# Nanobody mutations at the interface with a phage tail assembly protein

## The starting design

The target was a phage tail assembly protein from Burkholderiaceae, possibly a single domain of it.

Target sequence: MTHSNPDTTPSTDPTATNRQADPFQPFCTLELCLPIEVNGEPVQSLTVRRPTVRDNILAVKAGKAQNMVPAEEDLQLFAGLTGLTPPQLMQLDMADFLALQEIYANFLKRPPKS

Starting nanobody (VHH): QVQLVESGGGLVQAGGSLRLSCAASGFTLRNSITHWYRQAPGKEREWVAAIDTRRGSTHYADSVKGRFTISRDNAKNTVYLQMNSLKPEDTAVYYCNVQLMSSDYPGGIYWGQGTQVTVSA

The predicted pose of the binder on its target:
């Protein structure tokens, strides 16, 4: 069964996919520009779990133990947030990798006072 | 060996309720993000709801908020979608999708085969 990537989400602006309408969303789904192969199957979207302090500490520890450059440390972090491995994530198009970084950065924003 | 099976679909009158189940075998759902999607004939597949089965947090599409509730029973290795106040436009095949967050199943992403929901006027 070929899974097509839905470009529409139920939001007030259908072109504003992945934009944060609710800053407390527990996860965000990224639609990939180019699919990756995961365990022999094409994957066209990835769900990214909202990070905790534990997720960050585990990635930083892995980076320090192996003298990783910043991109490698990001892969360790994203592996923890997606359930994929760093080698699986290395298949990402750079535009999708940058989108993952943006999703992570958006999770770190605190909501403004209303 | 690894399988997701949706069940609980059927024919129901508008205003009625159904509870869908997504049961896993061959792996555990307790550390995952589990989604429900739906697809009506001739339309694109549409995201409906999701749950982080470890943390219990949920998120819903605007079209179903207040009417649908996603939940889990980790002991039964099952995720549920309680659908209340059903409308004819909810008619679709409903699919569950699991993204495992466990190191035991790295990159585990699975789809069920779907269960038909039909809401008559």
């Amino acid at each position: 069964m070929t899974h097509s990537n839905p470009d529409t989400t139920p939001s007030t602006d259908p072109t504003a996919t992945n934009r944060q309408a609710d800053p407390f969303q527990p996860f965000c789904t990224l639609e990939l520009c180019l699919p990756i192969e995961v365990n022999g199957e094409p994957v066209q979207s990835l769900t990214v779990r909202r990070p905790t302090v534990r997720d960050n500490i585990l990635a930083v520890k892995a980076g320090k133990a192996q003298n990783m450059v910043p991109a490698e440390e990001d892969l360790q972090l994203f592996a923890g947030l997606t359930g994929l491995t760093p080698p699986q994530l290395m298949q990402l198009d750079m535009a999708d990798f940058l989108a993952l970084q943006e999703i992570y950065a958006n999770f770190l924003k605190r909501p403004p006072k209303s | 060996q690894v399988q997701l099976v949706e069940s609980g679909g059927g024919l129901v009158q508008a205003g009625g309720s159904l509870r869908l189940s997504c049961a896993a075998s061959g792996f555990t759902l307790r550390n995952s993000i589990t989604h429900w999607y739906r697809q009506a004939p001739g339309k694109e597949r549409e995201w409906v709801a999701a749950i982080d089965t470890r943390r219990g947090s949920t998120h819903y599409a605007d079209s179903v908020k207040g009417r649908f509730t996603i939940s889990r029973d980790n002991a039964k290795n099952t995720v549920y979608l309680q659908m209340n106040s059903l409308k004819p436009e909810d008619t679709a095949v409903y699919y569950c999708n699991v993204q495992l967050m466990s190191s035991d199943y790295p990159g585990g992403i699975y789809w069920g085969q779907g269960t038909q929901v039909t809401v008559s006027a």

All structures and outcomes here were computed, not measured, and real binding may differ. Numbering is sequential along each chain rather than by an antibody scheme, and residues belong to the nanobody unless marked as the target's.

The starting design used all three binding loops. CDR1 and CDR2 lay against target strand residues Phe27, Thr47 and Arg49, with CDR2 extending to target Gln25 and Pro26. Asn31, Asp52, Arg54 and Arg55 clustered around target Arg49. CDR3 ran from target Thr47 across Thr82, Gly83 and Thr85 to Asn39 and Val43. Each variant was built from, and compared with, the best design up to that point, called the reference.

## CDR3 and CDR2 across the target face

Pro106Gln replaced a CDR3 proline that rested against target Thr85 and hydrogen-bonded through its backbone to target Asn39. The variant ranked lower. The backbone now bonded to target Gln88 and Ile109 gained contact with target Leu84, but Asn31 and Asp52 lost their bonds to target Arg49, as did Arg55 to the backbone of target Arg50. The rigid proline may have held the loop in a shape that suited the whole interface.

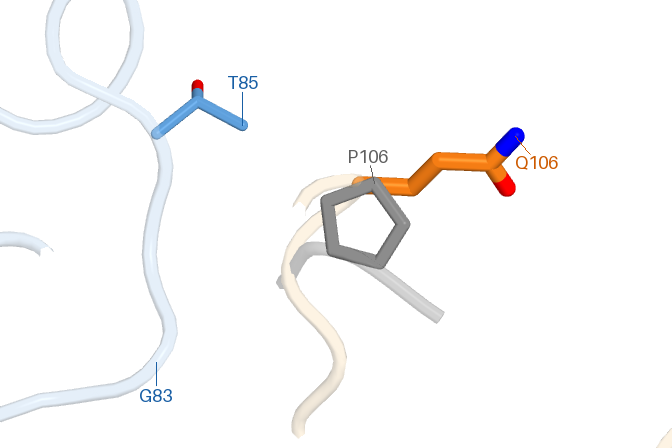
Pro106Gln beside target Gly83 and Thr85, with the old side chain gray, the new one orange and target residues blue. The close-ups each come from a single predicted structure, whose polar contacts are dashed; the text follows the consensus of the predictions, so the two can differ.

Ser57Ala + Gln99Thr + Pro106Lys altered the same proline, a CDR2 serine touching target Pro26, and a CDR3 glutamine bonded to the backbone of target Thr47 and Thr82. The calculation strongly disfavored the combination and gave no reliable complex. Threonine may be too short to bridge those backbone sites, although no single mutation could be blamed.

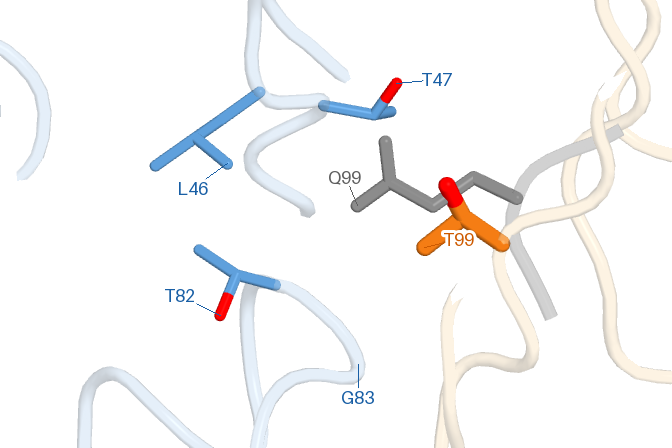
Gln99Thr near target Leu46, Thr47, Thr82 and Gly83.

Arg54Ala removed a CDR2 positive charge that sat close to the likewise positive target Arg49. The predicted effect was positive, and this variant became the reference. Alanine only grazed the target arginine, so the gain probably came from relieving repulsion.

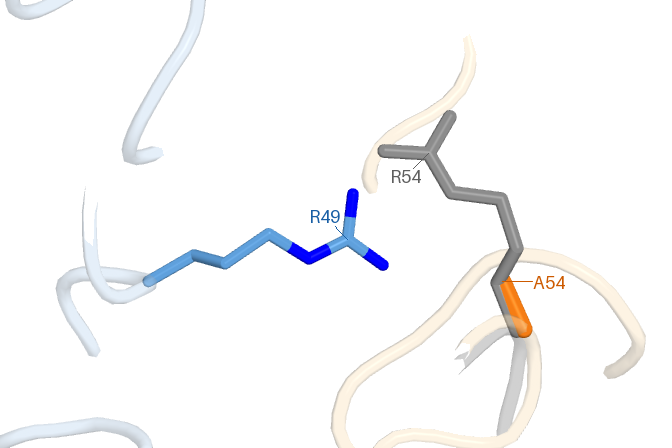
Arg54Ala beside target Arg49.

Ser57Leu enlarged the small polar side chain next to target Pro26. Computed binding went down. Leucine kept that contact and reached target Phe24, but Asn31 and Asp52 no longer bonded to target Arg49. The added hydrophobic contact apparently did not make up for these losses.

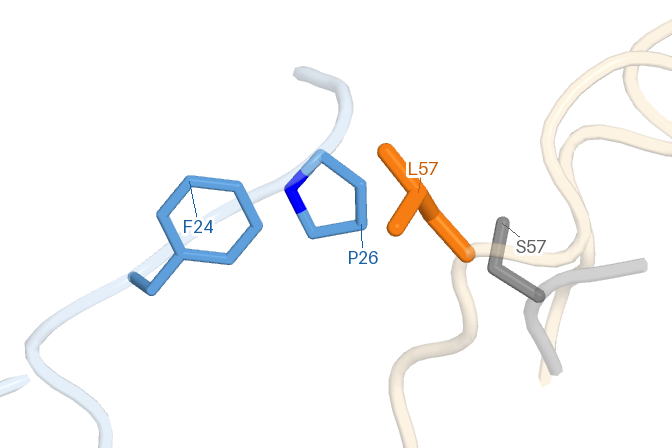
Ser57Leu with target Phe24 and Pro26.

Met101Gln changed a CDR3 methionine lying against target Arg49 and Thr82. It was expected to reduce affinity sharply, and the nanobody could not be placed with confidence. Glutamine is similar in length, which suggested that the site needed methionine's nonpolar character.

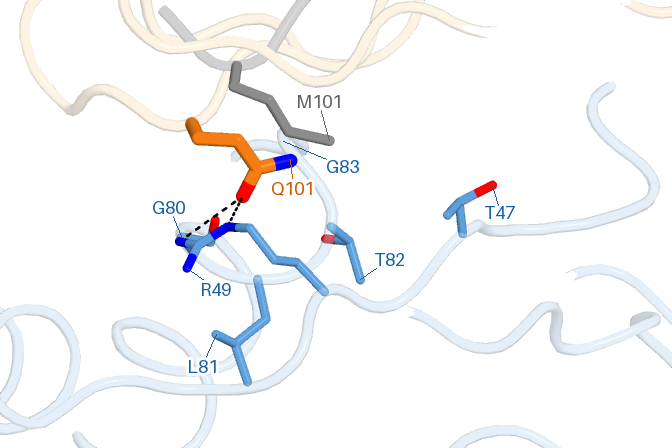
Met101Gln among target Thr47, Arg49, Leu81, Thr82 and Gly83.

## The Arg49 region and the CDR3 flank

Arg55Gln neutralized another CDR2 arginine near target Arg49, one that also leaned against that residue and hydrogen-bonded to the backbone of target Arg50. This variant ranked below the reference. Glutamine made no lasting contact, the nanobody shifted, and Asn31, Asp52 and Met101 all lost their interactions with target Arg49. Unlike Arg54, this arginine seemed to contribute more through its contacts than it cost in repulsion.

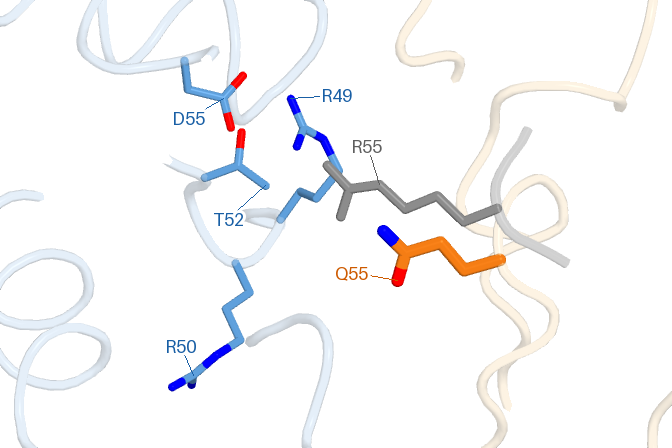
Arg55Gln near target Arg49, Arg50, Thr52 and Asp55.

Ile109Ser put a small polar residue in place of the CDR3 isoleucine that met target Val43. Computed binding fell steeply, with no dependable placement of the nanobody. Serine presumably could not cover the hydrophobic surface at this end of the site.

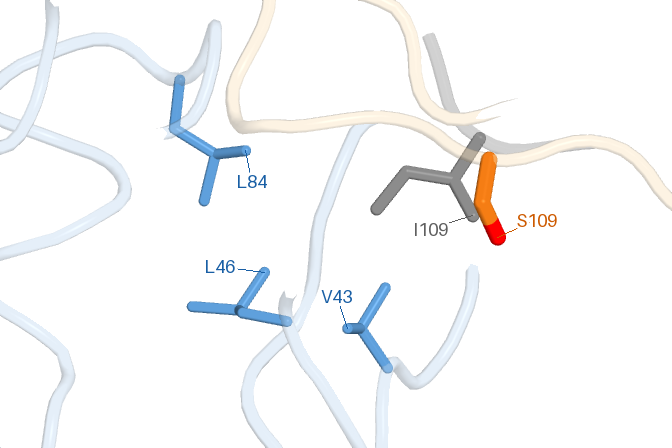
Ile109Ser, overlaid on the reference pose, with target Val43, Leu46 and Leu84.

Arg55Thr placed a short, branched residue where arginine had reached target Arg49 and the backbone of target Arg50. The predicted effect was strongly negative. Threonine found no steady partner, and the same interactions with target Arg49 disappeared as with glutamine. Both results pointed to a need for arginine's reach and hydrogen-bonding tip.

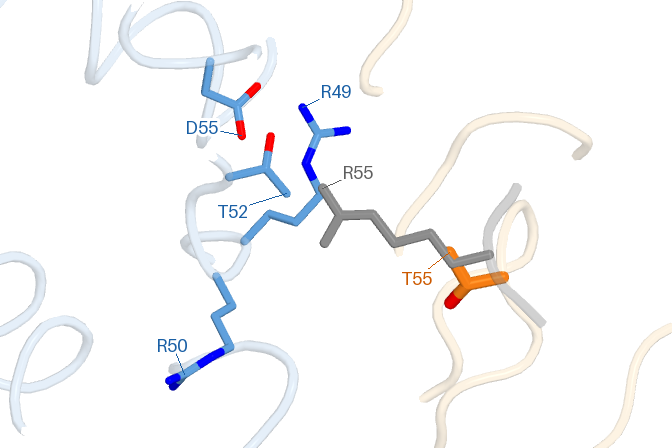
Arg55Thr near target Arg49, Arg50, Thr52 and Asp55.

Ser32Thr added a methyl group to a CDR1 residue in only marginal contact with target Arg49. The variant ranked far lower and yielded no trustworthy complex. The contacts did not explain so large an effect, though branching next to the backbone might have distorted the loop.

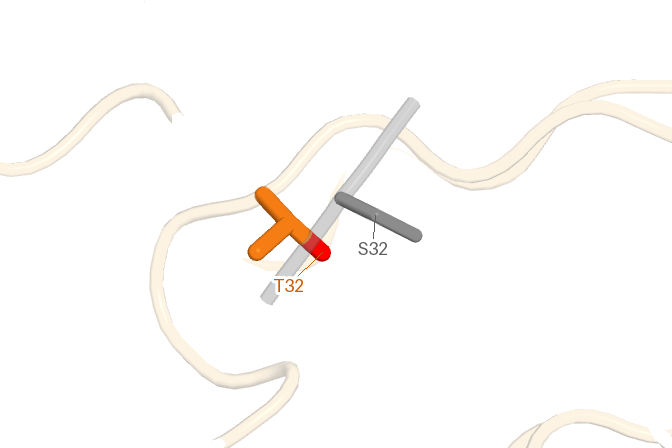
Ser32Thr, with no target residue close enough to be drawn.

Met101Phe introduced an aromatic ring where methionine had touched target Arg49 and Thr82. The calculation disfavored it. Phenylalanine kept these contacts and added target Leu81 and Gly83, while the nanobody moved and Ile33 met target Arg49. Given the glutamine result, the position appeared to suit a side chain both nonpolar and flexible; extra contacts alone did not help.

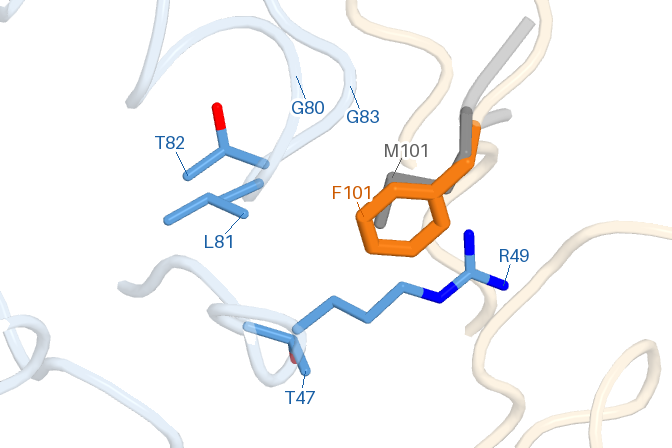
Met101Phe among target Thr47, Arg49, Leu81, Thr82 and Gly83.

## The strand surface and its margins

Asn31Asp + Ala50Tyr + Leu100Ser changed one residue in each loop. Asn31 had hydrogen-bonded to target Arg49, Ala50 had lain against target Phe27, and Leu100 had brushed target Thr82 and Gly83. Computed binding dropped greatly, and no credible arrangement emerged. Tyrosine may have been too large for the space beside target Phe27, but this variant could not separate the mutations.

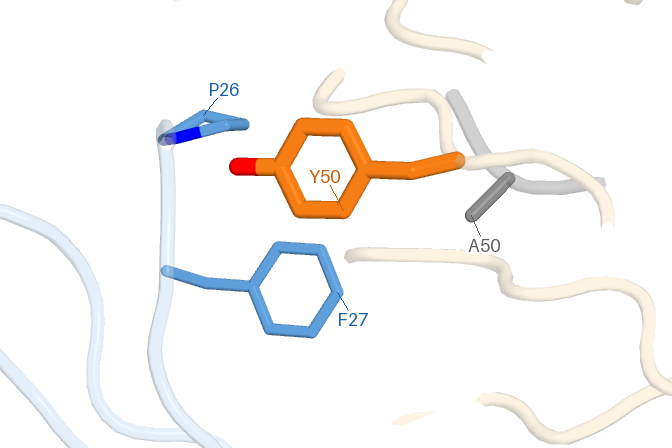
Ala50Tyr beside target Pro26 and Phe27.

His35Asn replaced a CDR1 histidine that both rested on and hydrogen-bonded to target Thr47. The mutation was expected to reduce affinity. Asparagine held no persistent contact, although Tyr37 now touched target Thr15. The smaller amide probably could not supply the ring's reach and surface.

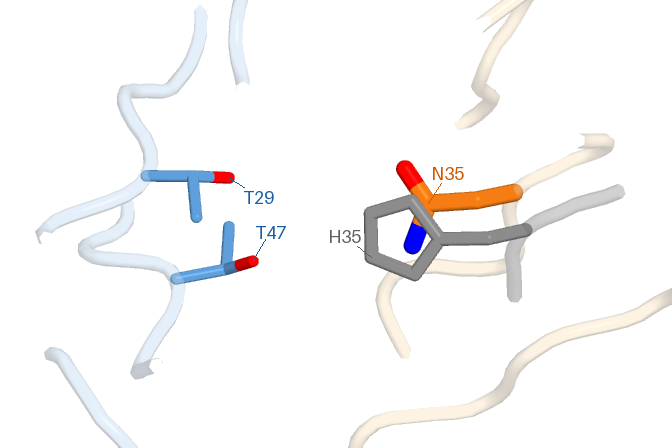
His35Asn near target Thr29 and Thr47.

Tyr105Glu put a negative charge at a CDR3 position that had only skimmed target Gly83. It ranked lower. Glutamate did not engage the target, the nanobody shifted, and Pro106 lost its backbone bond to target Asn39. New contacts formed between Met101 and target Gly83, the Gly107 backbone and target Gln88, and Ile109 and target Val38. Tyrosine may therefore have mattered mainly for loop shape.

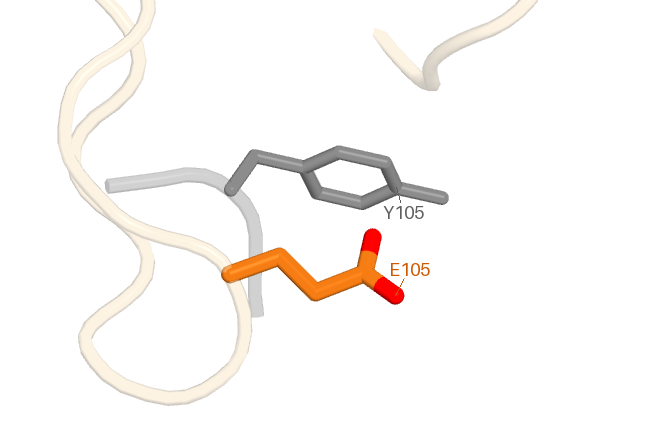
Tyr105Glu, with no target residue near enough to appear.

Arg30Ser + Ile51Val + Ser57Leu altered a CDR1 arginine with no steady target contact, a CDR2 isoleucine at the fringe of target Phe27, and the serine beside target Pro26. The calculation favored this variant, which became the reference. The nanobody shifted and leucine lay against target Phe24 and Pro26, while positions 30 and 51 stayed as peripheral as before. Because Ser57Leu alone had ranked lower, the gain apparently depended on one or both accompanying mutations, in a way the contacts did not reveal.

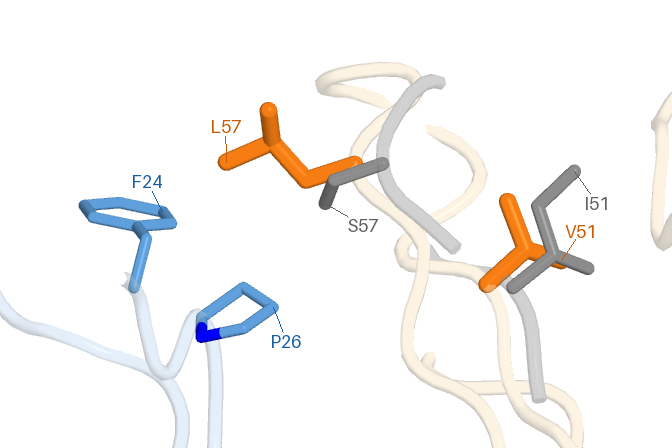
Ser57Leu and Ile51Val with target Phe24 and Pro26.

Ile33Thr + Ala50Phe + Gln99Val struck the middle of the interface. Ile33 in CDR1 had covered target Phe27 and Thr47, Ala50 had adjoined target Phe27, and Gln99 had bonded to the backbone of target Thr47 and Thr82. The variant ranked much lower, and its position on the target was unresolved. Lost hydrophobic surface, crowding by phenylalanine and valine's lack of side-chain hydrogen bonding were all plausible causes.

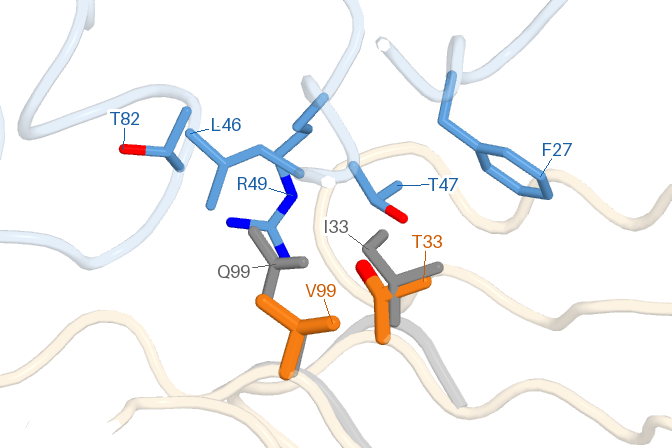
Gln99Val and Ile33Thr, overlaid on the reference pose, with target Phe27, Thr47, Arg49 and Thr82.

## Polar contacts of CDR1 and CDR2

Asn31Arg placed a positive charge where asparagine had hydrogen-bonded to target Arg49. The predicted effect was negative. The new arginine had no stable partner, and although Ile33 gained contact with target Arg49, the Asp52 salt bridge and Arg55 packing there were lost. Repulsion was the likely cause, consistent with the gain from Arg54Ala.

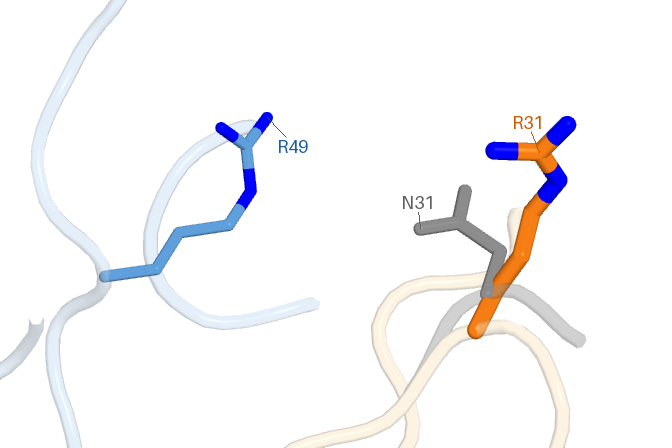
Asn31Arg beside target Arg49.

Asn31Asp gave the same hydrogen-bonding position a negative charge. Computed binding was essentially unchanged, and the reference kept asparagine. Aspartate formed a salt bridge with target Arg49, perhaps adding little because Asp52 already paired with that charge. Its tolerance here suggested that Ala50Tyr or Leu100Ser lay behind the earlier combination's drop, although the reference had since changed.

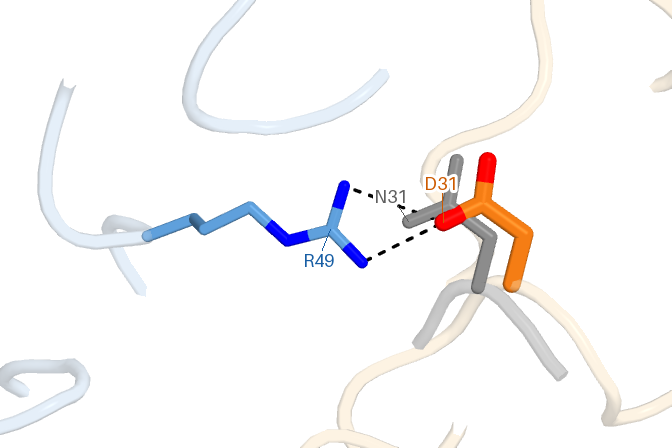
Asn31Asp beside target Arg49.

Asp52Glu + Thr58Ala + Ile109Asn lengthened the salt-bridge partner of target Arg49, trimmed a CDR2 threonine in light contact with target Pro26, and made the residue facing target Val43 polar. The combination was expected to reduce affinity greatly and produced no convincing complex. The result resembled that of Ile109Ser, making position 109 a suspect, but the other mutations could also have contributed.

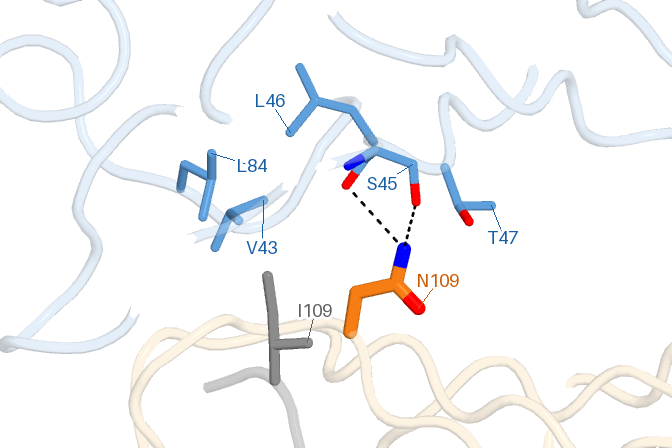
Ile109Asn near target Val43, Leu46 and Leu84.

His59Asn shrank a CDR2 residue that hydrogen-bonded to target Gln25 and lay along target Gln25, Pro26 and Phe27. Computed binding went up, and the mutation was retained. Asparagine preserved the hydrogen bond and the contact with target Phe27 while giving up the remaining packing. The compact amide may have fitted this loop more easily, though the contacts alone did not account for the gain.

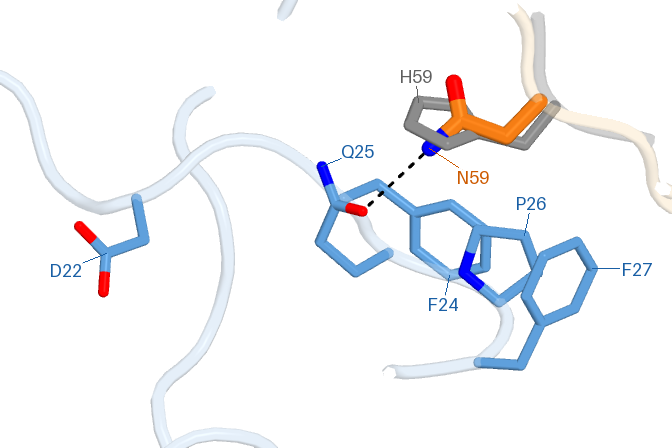
His59Asn with target Phe24, Gln25, Pro26 and Phe27.

## The resulting design and the target's preferences

The best design overall carried Arg30Ser + Ile51Val + Arg54Ala + Ser57Leu + His59Asn. It ranked far above the starting nanobody, and its interface was predicted with confidence.

Final sequence: QVQLVESGGGLVQAGGSLRLSCAASGFTLSNSITHWYRQAPGKEREWVAAVDTARGLTNYADSVKGRFTISRDNAKNTVYLQMNSLKPEDTAVYYCNVQLMSSDYPGGIYWGQGTQVTVSA

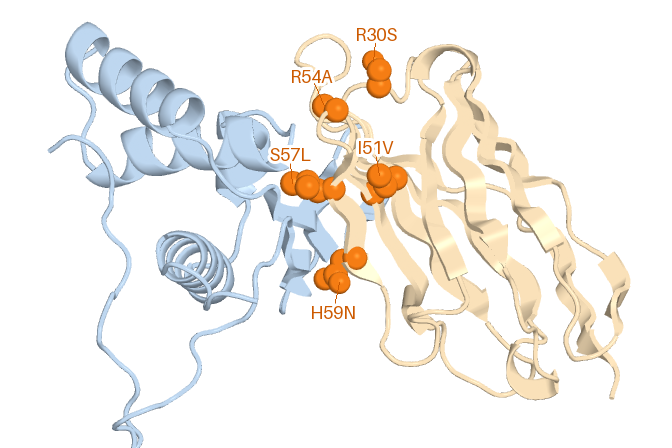
The final complex, with the target pale blue, the nanobody pale orange and side chains that differ from the start as orange spheres.

Around target Arg49, the predictions favored asparagine or aspartate at position 31, alanine over arginine at 54, and retention of Arg55, which bonded to the target backbone. Asp52 supplied the salt bridge. At target Phe27 and Thr47 they favored keeping His35, alongside hydrophobic Ile33, small Ala50 and hydrogen-bonding Gln99, although these last three, like Asp52, were only changed in combinations. The target loop from Phe24 to Pro26 suited asparagine at 59, and leucine at 57 when accompanied by Ser30 and Val51.

In CDR3, the predictions favored flexible, nonpolar Met101 against target Arg49 and Thr82, hydrophobic Ile109 against target Val43, and Tyr105 and Pro106 in the stretch whose backbone bonded to target Asn39 and Gly83. They argued against positive charge near target Arg49 that made no compensating contacts, polar residues at 101 or 109, an aromatic ring at 101, shorter side chains at 35 or 55, and even the small step from serine to threonine at 32.